Biochemist: The target is an Lcl C-terminal domain-containing protein from Acinetobacter.

Target sequence: MKASYNALLITVMSTLLAHTTYAQTCNSQIKKVVPDTRYQIVEGSNGSEVKDIKTGLIWQRCSVGQMWANNQCYGTPQSYTWSEALQKTKALGNSYRLPNVKELQTLVEEACISPAINETIFPTTAINDYWSSSPKTSDNRYAWSVNFEEGTVNSDSIYYKTAKKFNVRAVRNSN

Starting nanobody, numbered sequentially along the chain: DVQLVESGGGLVQPGGSLRLSCAASESIFSGNPMAWYRQGPGEQRELVAVILPTGIAAYADSVKGRFTISRDNAKNMVYLLMSNLRPEDTAVYYCNRNDKEPWGQGTQVTVSS

Structural biologist: All structures and rankings here are computed, so any statement about binding is a prediction rather than a measurement.

Biochemist: The first variant changes the binder's aspartate 99 to glutamine, in CDR3. How does it fare?

Structural biologist: It ranks far worse. Asp99 rests against Thr76, in a target loop, and hydrogen-bonds to it. With glutamine, the binder has no reliable predicted placement. The longer, uncharged side chain may be unable to reproduce that interaction.

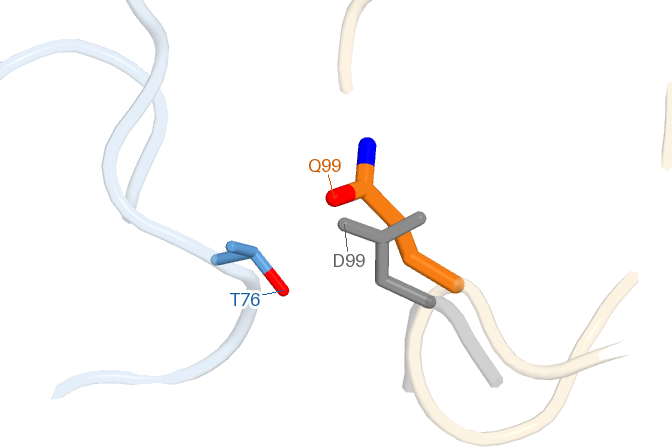
Aspartate 99 to glutamine near target Thr76, overlaid on the parent's pose, with the old side chain gray, the new one orange and target residues blue. Here and below, any dashes link polar atoms that lie close in one sampled model; the text goes by what most predictions agree on, which may be fewer bonds.

Biochemist: What about alanine 58 to tyrosine in CDR2, with asparagine 98 to phenylalanine in CDR3?

Structural biologist: That pair ranks far worse, too. In the parent, Ala58 touches the target's Met67, while Asn98 lies against target Tyr74 and hydrogen-bonds to the Gly75 backbone. The variant's position is uncertain. Aromatic rings could crowd either site, and phenylalanine has no polar side-chain group, but I can't separate their effects.

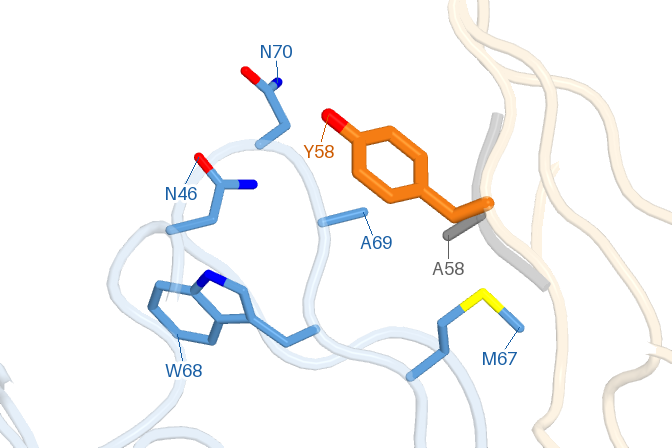
Alanine 58 to tyrosine, with target Asn46, Met67, Trp68, Ala69 and Asn70.

Biochemist: And alanine 58 to glycine alone?

Structural biologist: It ranks worse, so the parent stays. Glycine removes the methyl group that meets Met67 on a target strand, and no dependable pose emerges. I infer that this small nonpolar contact helps, though glycine might also loosen the binder's backbone.

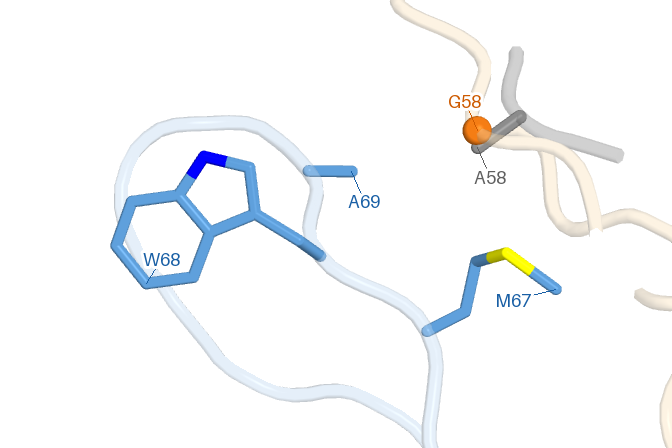
Alanine 58 to glycine, with target Met67, Trp68 and Ala69.

Biochemist: Elsewhere in CDR2, what does threonine 54 to asparagine do?

Structural biologist: This variant ranks better and becomes the parent. Neither side chain touches the target consistently, so contacts don't explain the gain. An effect on the binder's loop shape is possible.

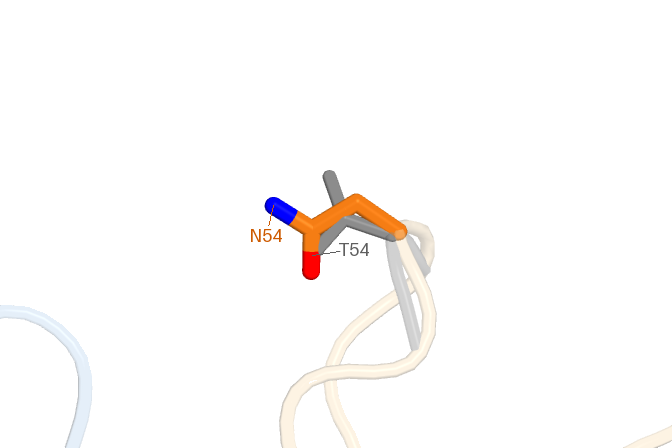
Threonine 54 to asparagine, with the earlier binder overlaid on the variant's pose and no target residue near enough to draw.

Biochemist: With Asn54 in place, how does aspartate 99 to isoleucine compare?

Structural biologist: Far worse than the parent. Isoleucine's side chain cannot make aspartate's hydrogen bond to target Thr76, and the complex is no longer modelled with confidence. Since glutamine also does poorly, the site seems to prefer a short, negatively charged acceptor.

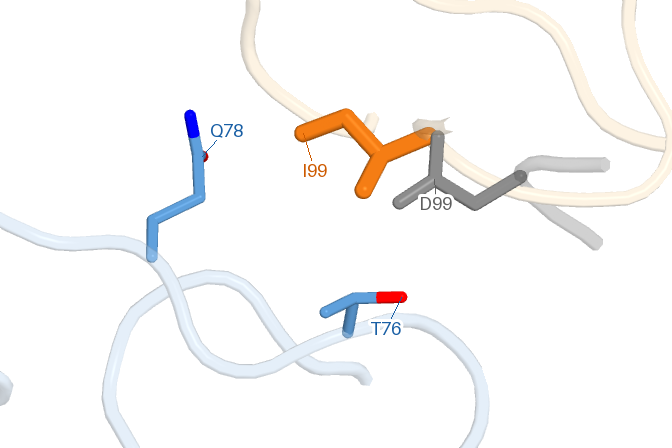
Aspartate 99 to isoleucine, with target Thr76 and Gln78.

Biochemist: Suppose we combine valine 50 to arginine, in CDR2, with asparagine 98 to aspartate.

Structural biologist: The combination ranks far worse. The parent's Val50 nestles against target Met67 and Tyr74, and its Asn98 bonds to the target's Gly75 backbone. The variant finds no trustworthy pose. A long, charged arginine seems ill suited to that hydrophobic patch, but the new aspartate could also be responsible.

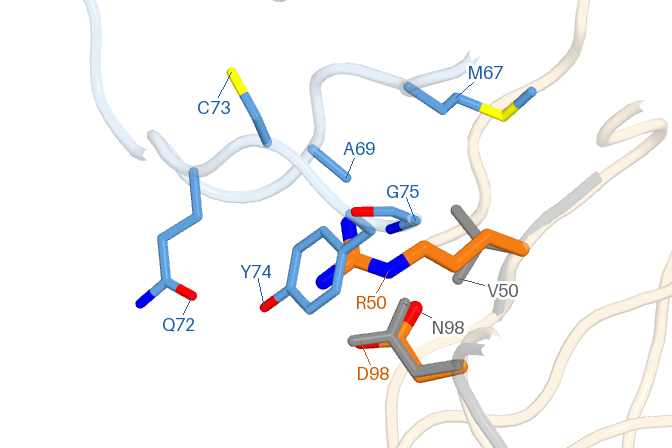
Valine 50 to arginine and asparagine 98 to aspartate, overlaid on the parent's pose, with target Met67, Ala69, Gln72, Cys73, Tyr74 and Gly75.

Biochemist: How about leucine 52 to isoleucine, in CDR2?

Structural biologist: The ranking is about the same, and the parent keeps leucine. Both side chains lean on the target's Asn70 and Tyr74. They match in size and hydrophobicity, and the site apparently tolerates the shifted branch.

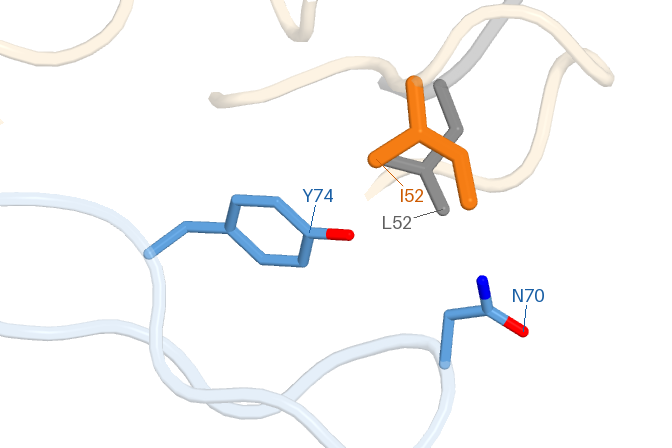
Leucine 52 to isoleucine, with target Asn70 and Tyr74.

Biochemist: In CDR1, what follows from proline 33 to asparagine?

Structural biologist: A far worse ranking. Pro33 sits against the target's Tyr74, whereas the asparagine variant cannot be placed reliably. Proline rings often pair well with aromatic rings and also stiffen a loop, so either property may be missed.

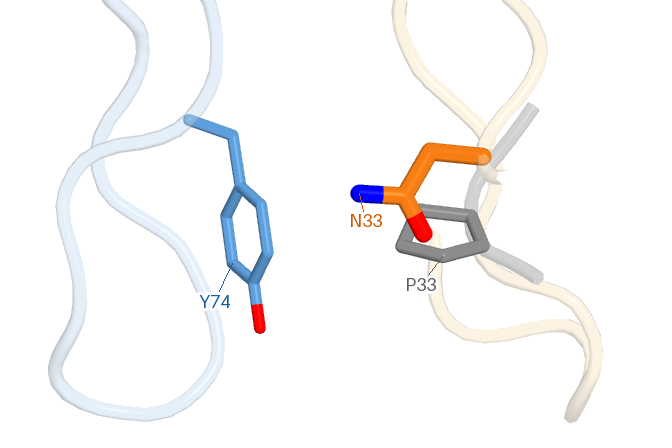
Proline 33 to asparagine, with target Tyr74.

Biochemist: Next is valine 50 to threonine with isoleucine 56 to serine, both in CDR2.

Structural biologist: Together they rank far worse. Val50 contacts target Met67 and Tyr74, while Ile56 only grazes target Asn70; after the mutations, the binding arrangement is unclear. Threonine keeps valine's shape but swaps a methyl for a hydroxyl, and serine is small and polar. Lost hydrophobic surface is a plausible cause, at either position.

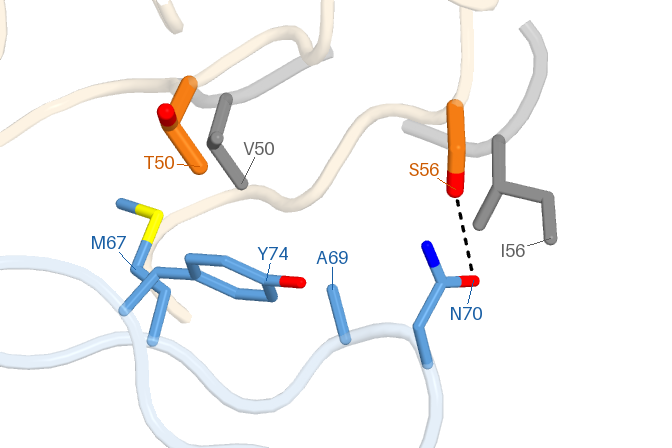
Valine 50 to threonine and isoleucine 56 to serine, with target Met67, Ala69, Asn70 and Tyr74.

Biochemist: Where does lysine 100 to serine, in CDR3, land?

Structural biologist: It ranks worse than the parent. Neither residue has a persistent partner on the target, but the binder's nearby Asn98 loses its hydrogen bond to the target's Gly75 backbone. That suggests an indirect effect on CDR3, without establishing the cause.

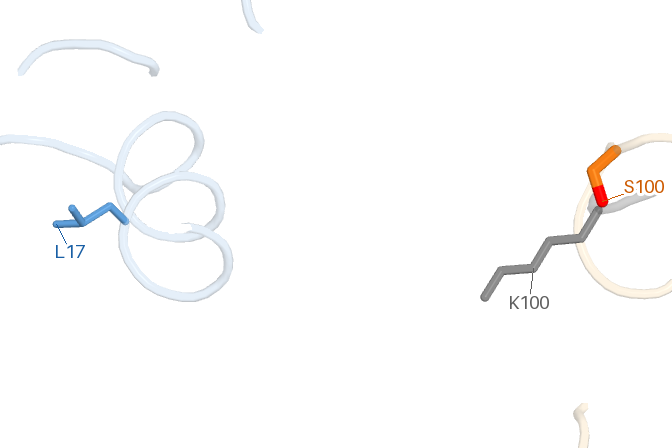
Lysine 100 to serine, with target Leu17.

Biochemist: And leucine 52 to arginine?

Structural biologist: Arginine ranks far worse. Leucine's contacts with target Asn70 and Tyr74 give way to an unresolved pose. Given that isoleucine is tolerated, this spot probably wants a nonpolar group more than a long, charged one.

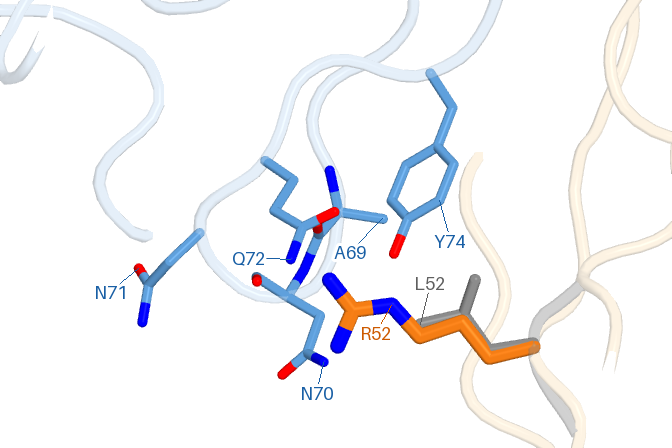
Leucine 52 to arginine, overlaid on the parent's pose, with target Ala69, Asn70, Asn71, Gln72 and Tyr74.

Biochemist: What happens with tyrosine 59 to leucine, in CDR2?

Structural biologist: It ranks better, giving a new parent with Asn54 and Leu59. Both tyrosine and leucine merely brush the target's Met67, but the binder's Ile56 now settles against target Asn70. The smaller side chain may let CDR2 sit more snugly.

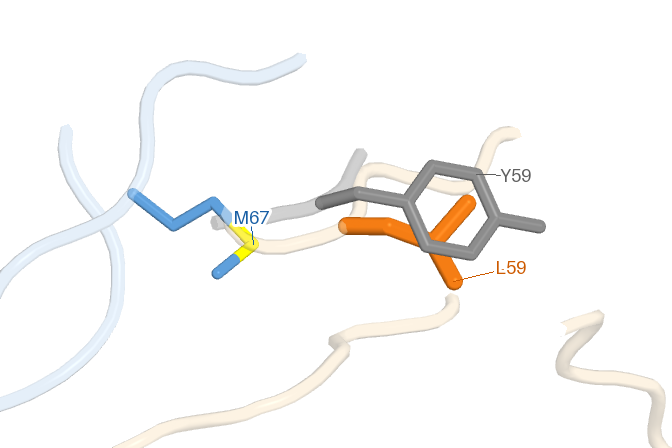
Tyrosine 59 to leucine, with target Met67.

Biochemist: From there, take leucine 52 to threonine with isoleucine 56 to glutamine.

Structural biologist: That variant ranks far worse. In the parent, both residues meet the target's Asn70, and Leu52 also reaches its Tyr74. With polar replacements, no convincing pose appears. This fits a preference for hydrophobic side chains here, though neither mutation is isolated.

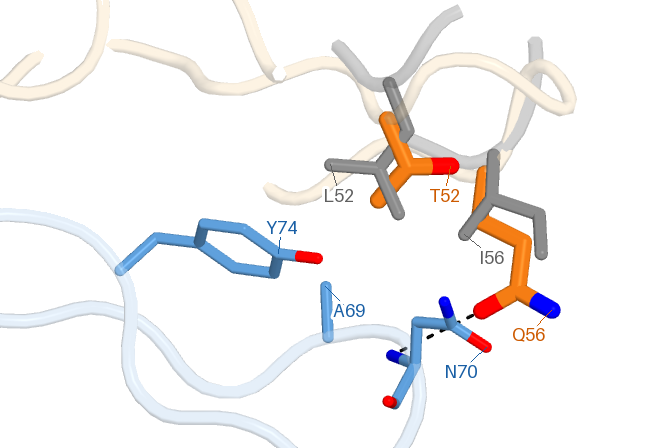
Leucine 52 to threonine and isoleucine 56 to glutamine, with target Ala69, Asn70 and Tyr74.

Biochemist: How does leucine 52 to phenylalanine do alongside lysine 100 to glutamine?

Structural biologist: The pair ranks better, and both mutations enter the parent. Phe52 keeps leucine's contacts with target Asn70 and Tyr74 and extends to Ala69 and Gln72. Gln100, like lysine, makes no lasting contact. Target Tyr74 also gains contacts with the binder's Ala35 and Leu47, and a hydrogen bond from the Asn98 backbone. Meanwhile, Val50 leaves target Met67, and Asn98 loses its bond to target Gly75, so that bond appears dispensable. The ring's broader coverage is an appealing explanation, but glutamine may contribute.

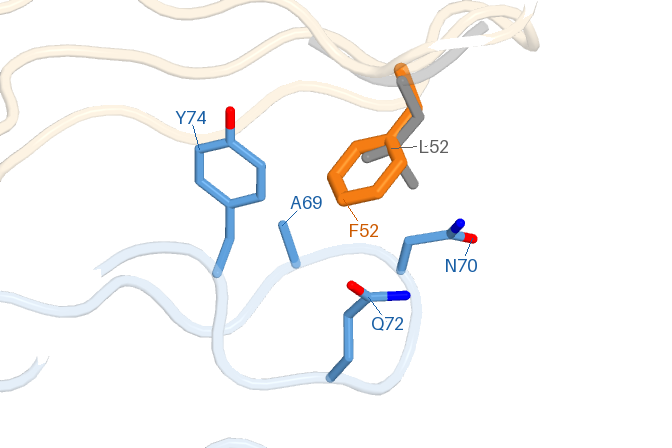
Leucine 52 to phenylalanine, with target Ala69, Asn70, Gln72 and Tyr74.

Biochemist: What if we take phenylalanine 52 to leucine and asparagine 98 to aspartate?

Structural biologist: The result ranks far worse. Leu52 retains target Asn70 and Tyr74 but falls short of Ala69 and Gln72. Asp98 bonds to the target's Gly75 backbone instead of engaging Tyr74, which also loses the binder's Ala35 and Leu47. A new salt bridge from binder Glu46 to Lys88, on a target helix, doesn't compensate. Thinner packing around Tyr74 may be the cost, but either mutation could drive it.

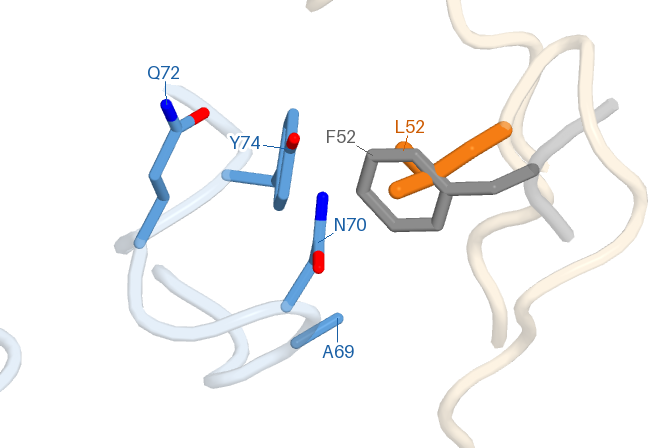
Phenylalanine 52 to leucine, with target Ala69, Asn70, Gln72 and Tyr74.

Biochemist: And alanine 35 to aspartate, in CDR1?

Structural biologist: It ranks roughly level, so alanine stays. Aspartate keeps the contact with target Tyr74 and adds a hydrogen bond to it, while binder Val50 regains target Met67. The cost of stripping water from a carboxylate may offset those gains.

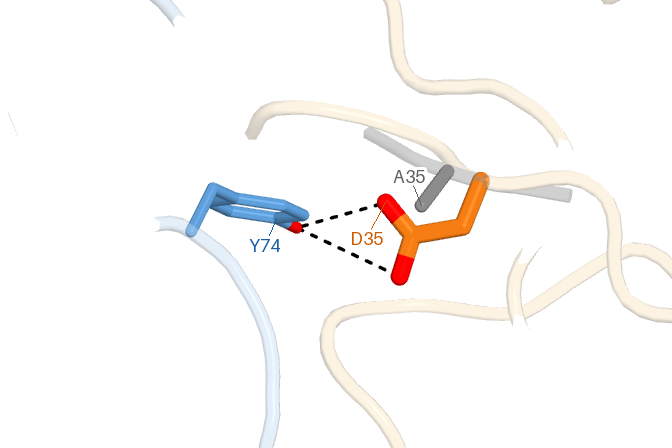
Alanine 35 to aspartate, with target Tyr74.

Biochemist: What does isoleucine 56 to asparagine give?

Structural biologist: A worse ranking, and the parent is kept. Isoleucine's packing against target Asn70 is traded for a hydrogen bond to the same residue. Nonpolar bulk seems more useful here, even opposite a polar partner, which fits the pairs containing serine or glutamine at 56.

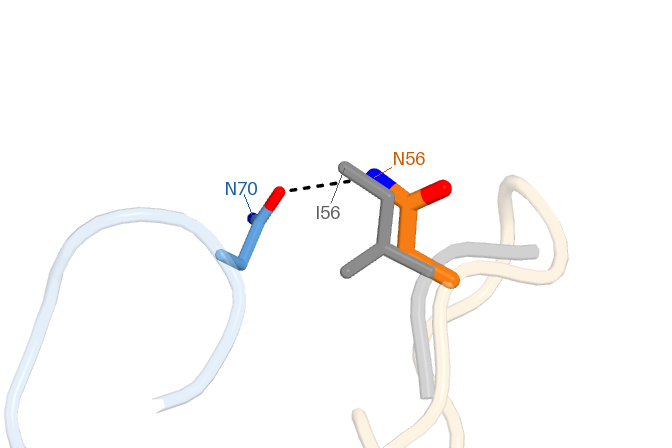
Isoleucine 56 to asparagine, with target Asn70.

Biochemist: Which design is best overall?

Structural biologist: The one carrying leucine 52 to phenylalanine, threonine 54 to asparagine, tyrosine 59 to leucine and lysine 100 to glutamine. It ranks far better than the start, with moderate confidence in its predicted interface.

Final sequence: DVQLVESGGGLVQPGGSLRLSCAASESIFSGNPMAWYRQGPGEQRELVAVIFPNGIAALADSVKGRFTISRDNAKNMVYLLMSNLRPEDTAVYYCNRNDQEPWGQGTQVTVSS

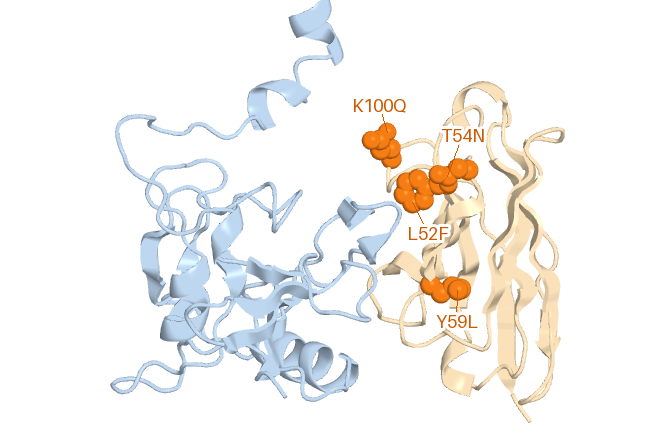
The final complex, with the target pale blue, the binder pale orange and side chains that differ from the start as orange spheres.

Biochemist: So what does this target want from a binder?

Structural biologist: The predictions favor close, largely nonpolar packing around the target's Tyr74, supplied by binder Pro33, Ala35, Leu47, Val50, Phe52 and Asn98. Position 52 suits a hydrophobic side chain, with phenylalanine covering the most ground in the best design. Beside it, Ile56 offers nonpolar bulk to target Asn70, while small Ala58 and framework Leu47 meet target Met67.

Hydrogen bonds complete the modelled interface: binder Asp99 to target Thr76, the Asn98 backbone to Tyr74, and framework Gln44 and Arg45 to Ser79 and Gln78, although those framework positions are never varied. Asn54 and Leu59 are favored despite little or no direct contact.

The predictions argue against replacing Pro33 with asparagine or Asp99 with glutamine or isoleucine, and against arginine at 52, asparagine at 56, glycine at 58 and serine at 100. Polar or charged residues at 50, tyrosine at 58 and replacements for Asn98 also look risky, though that evidence comes only from paired mutations. An added hydrogen bond alone is no assurance of better predicted binding, especially when it costs hydrophobic packing.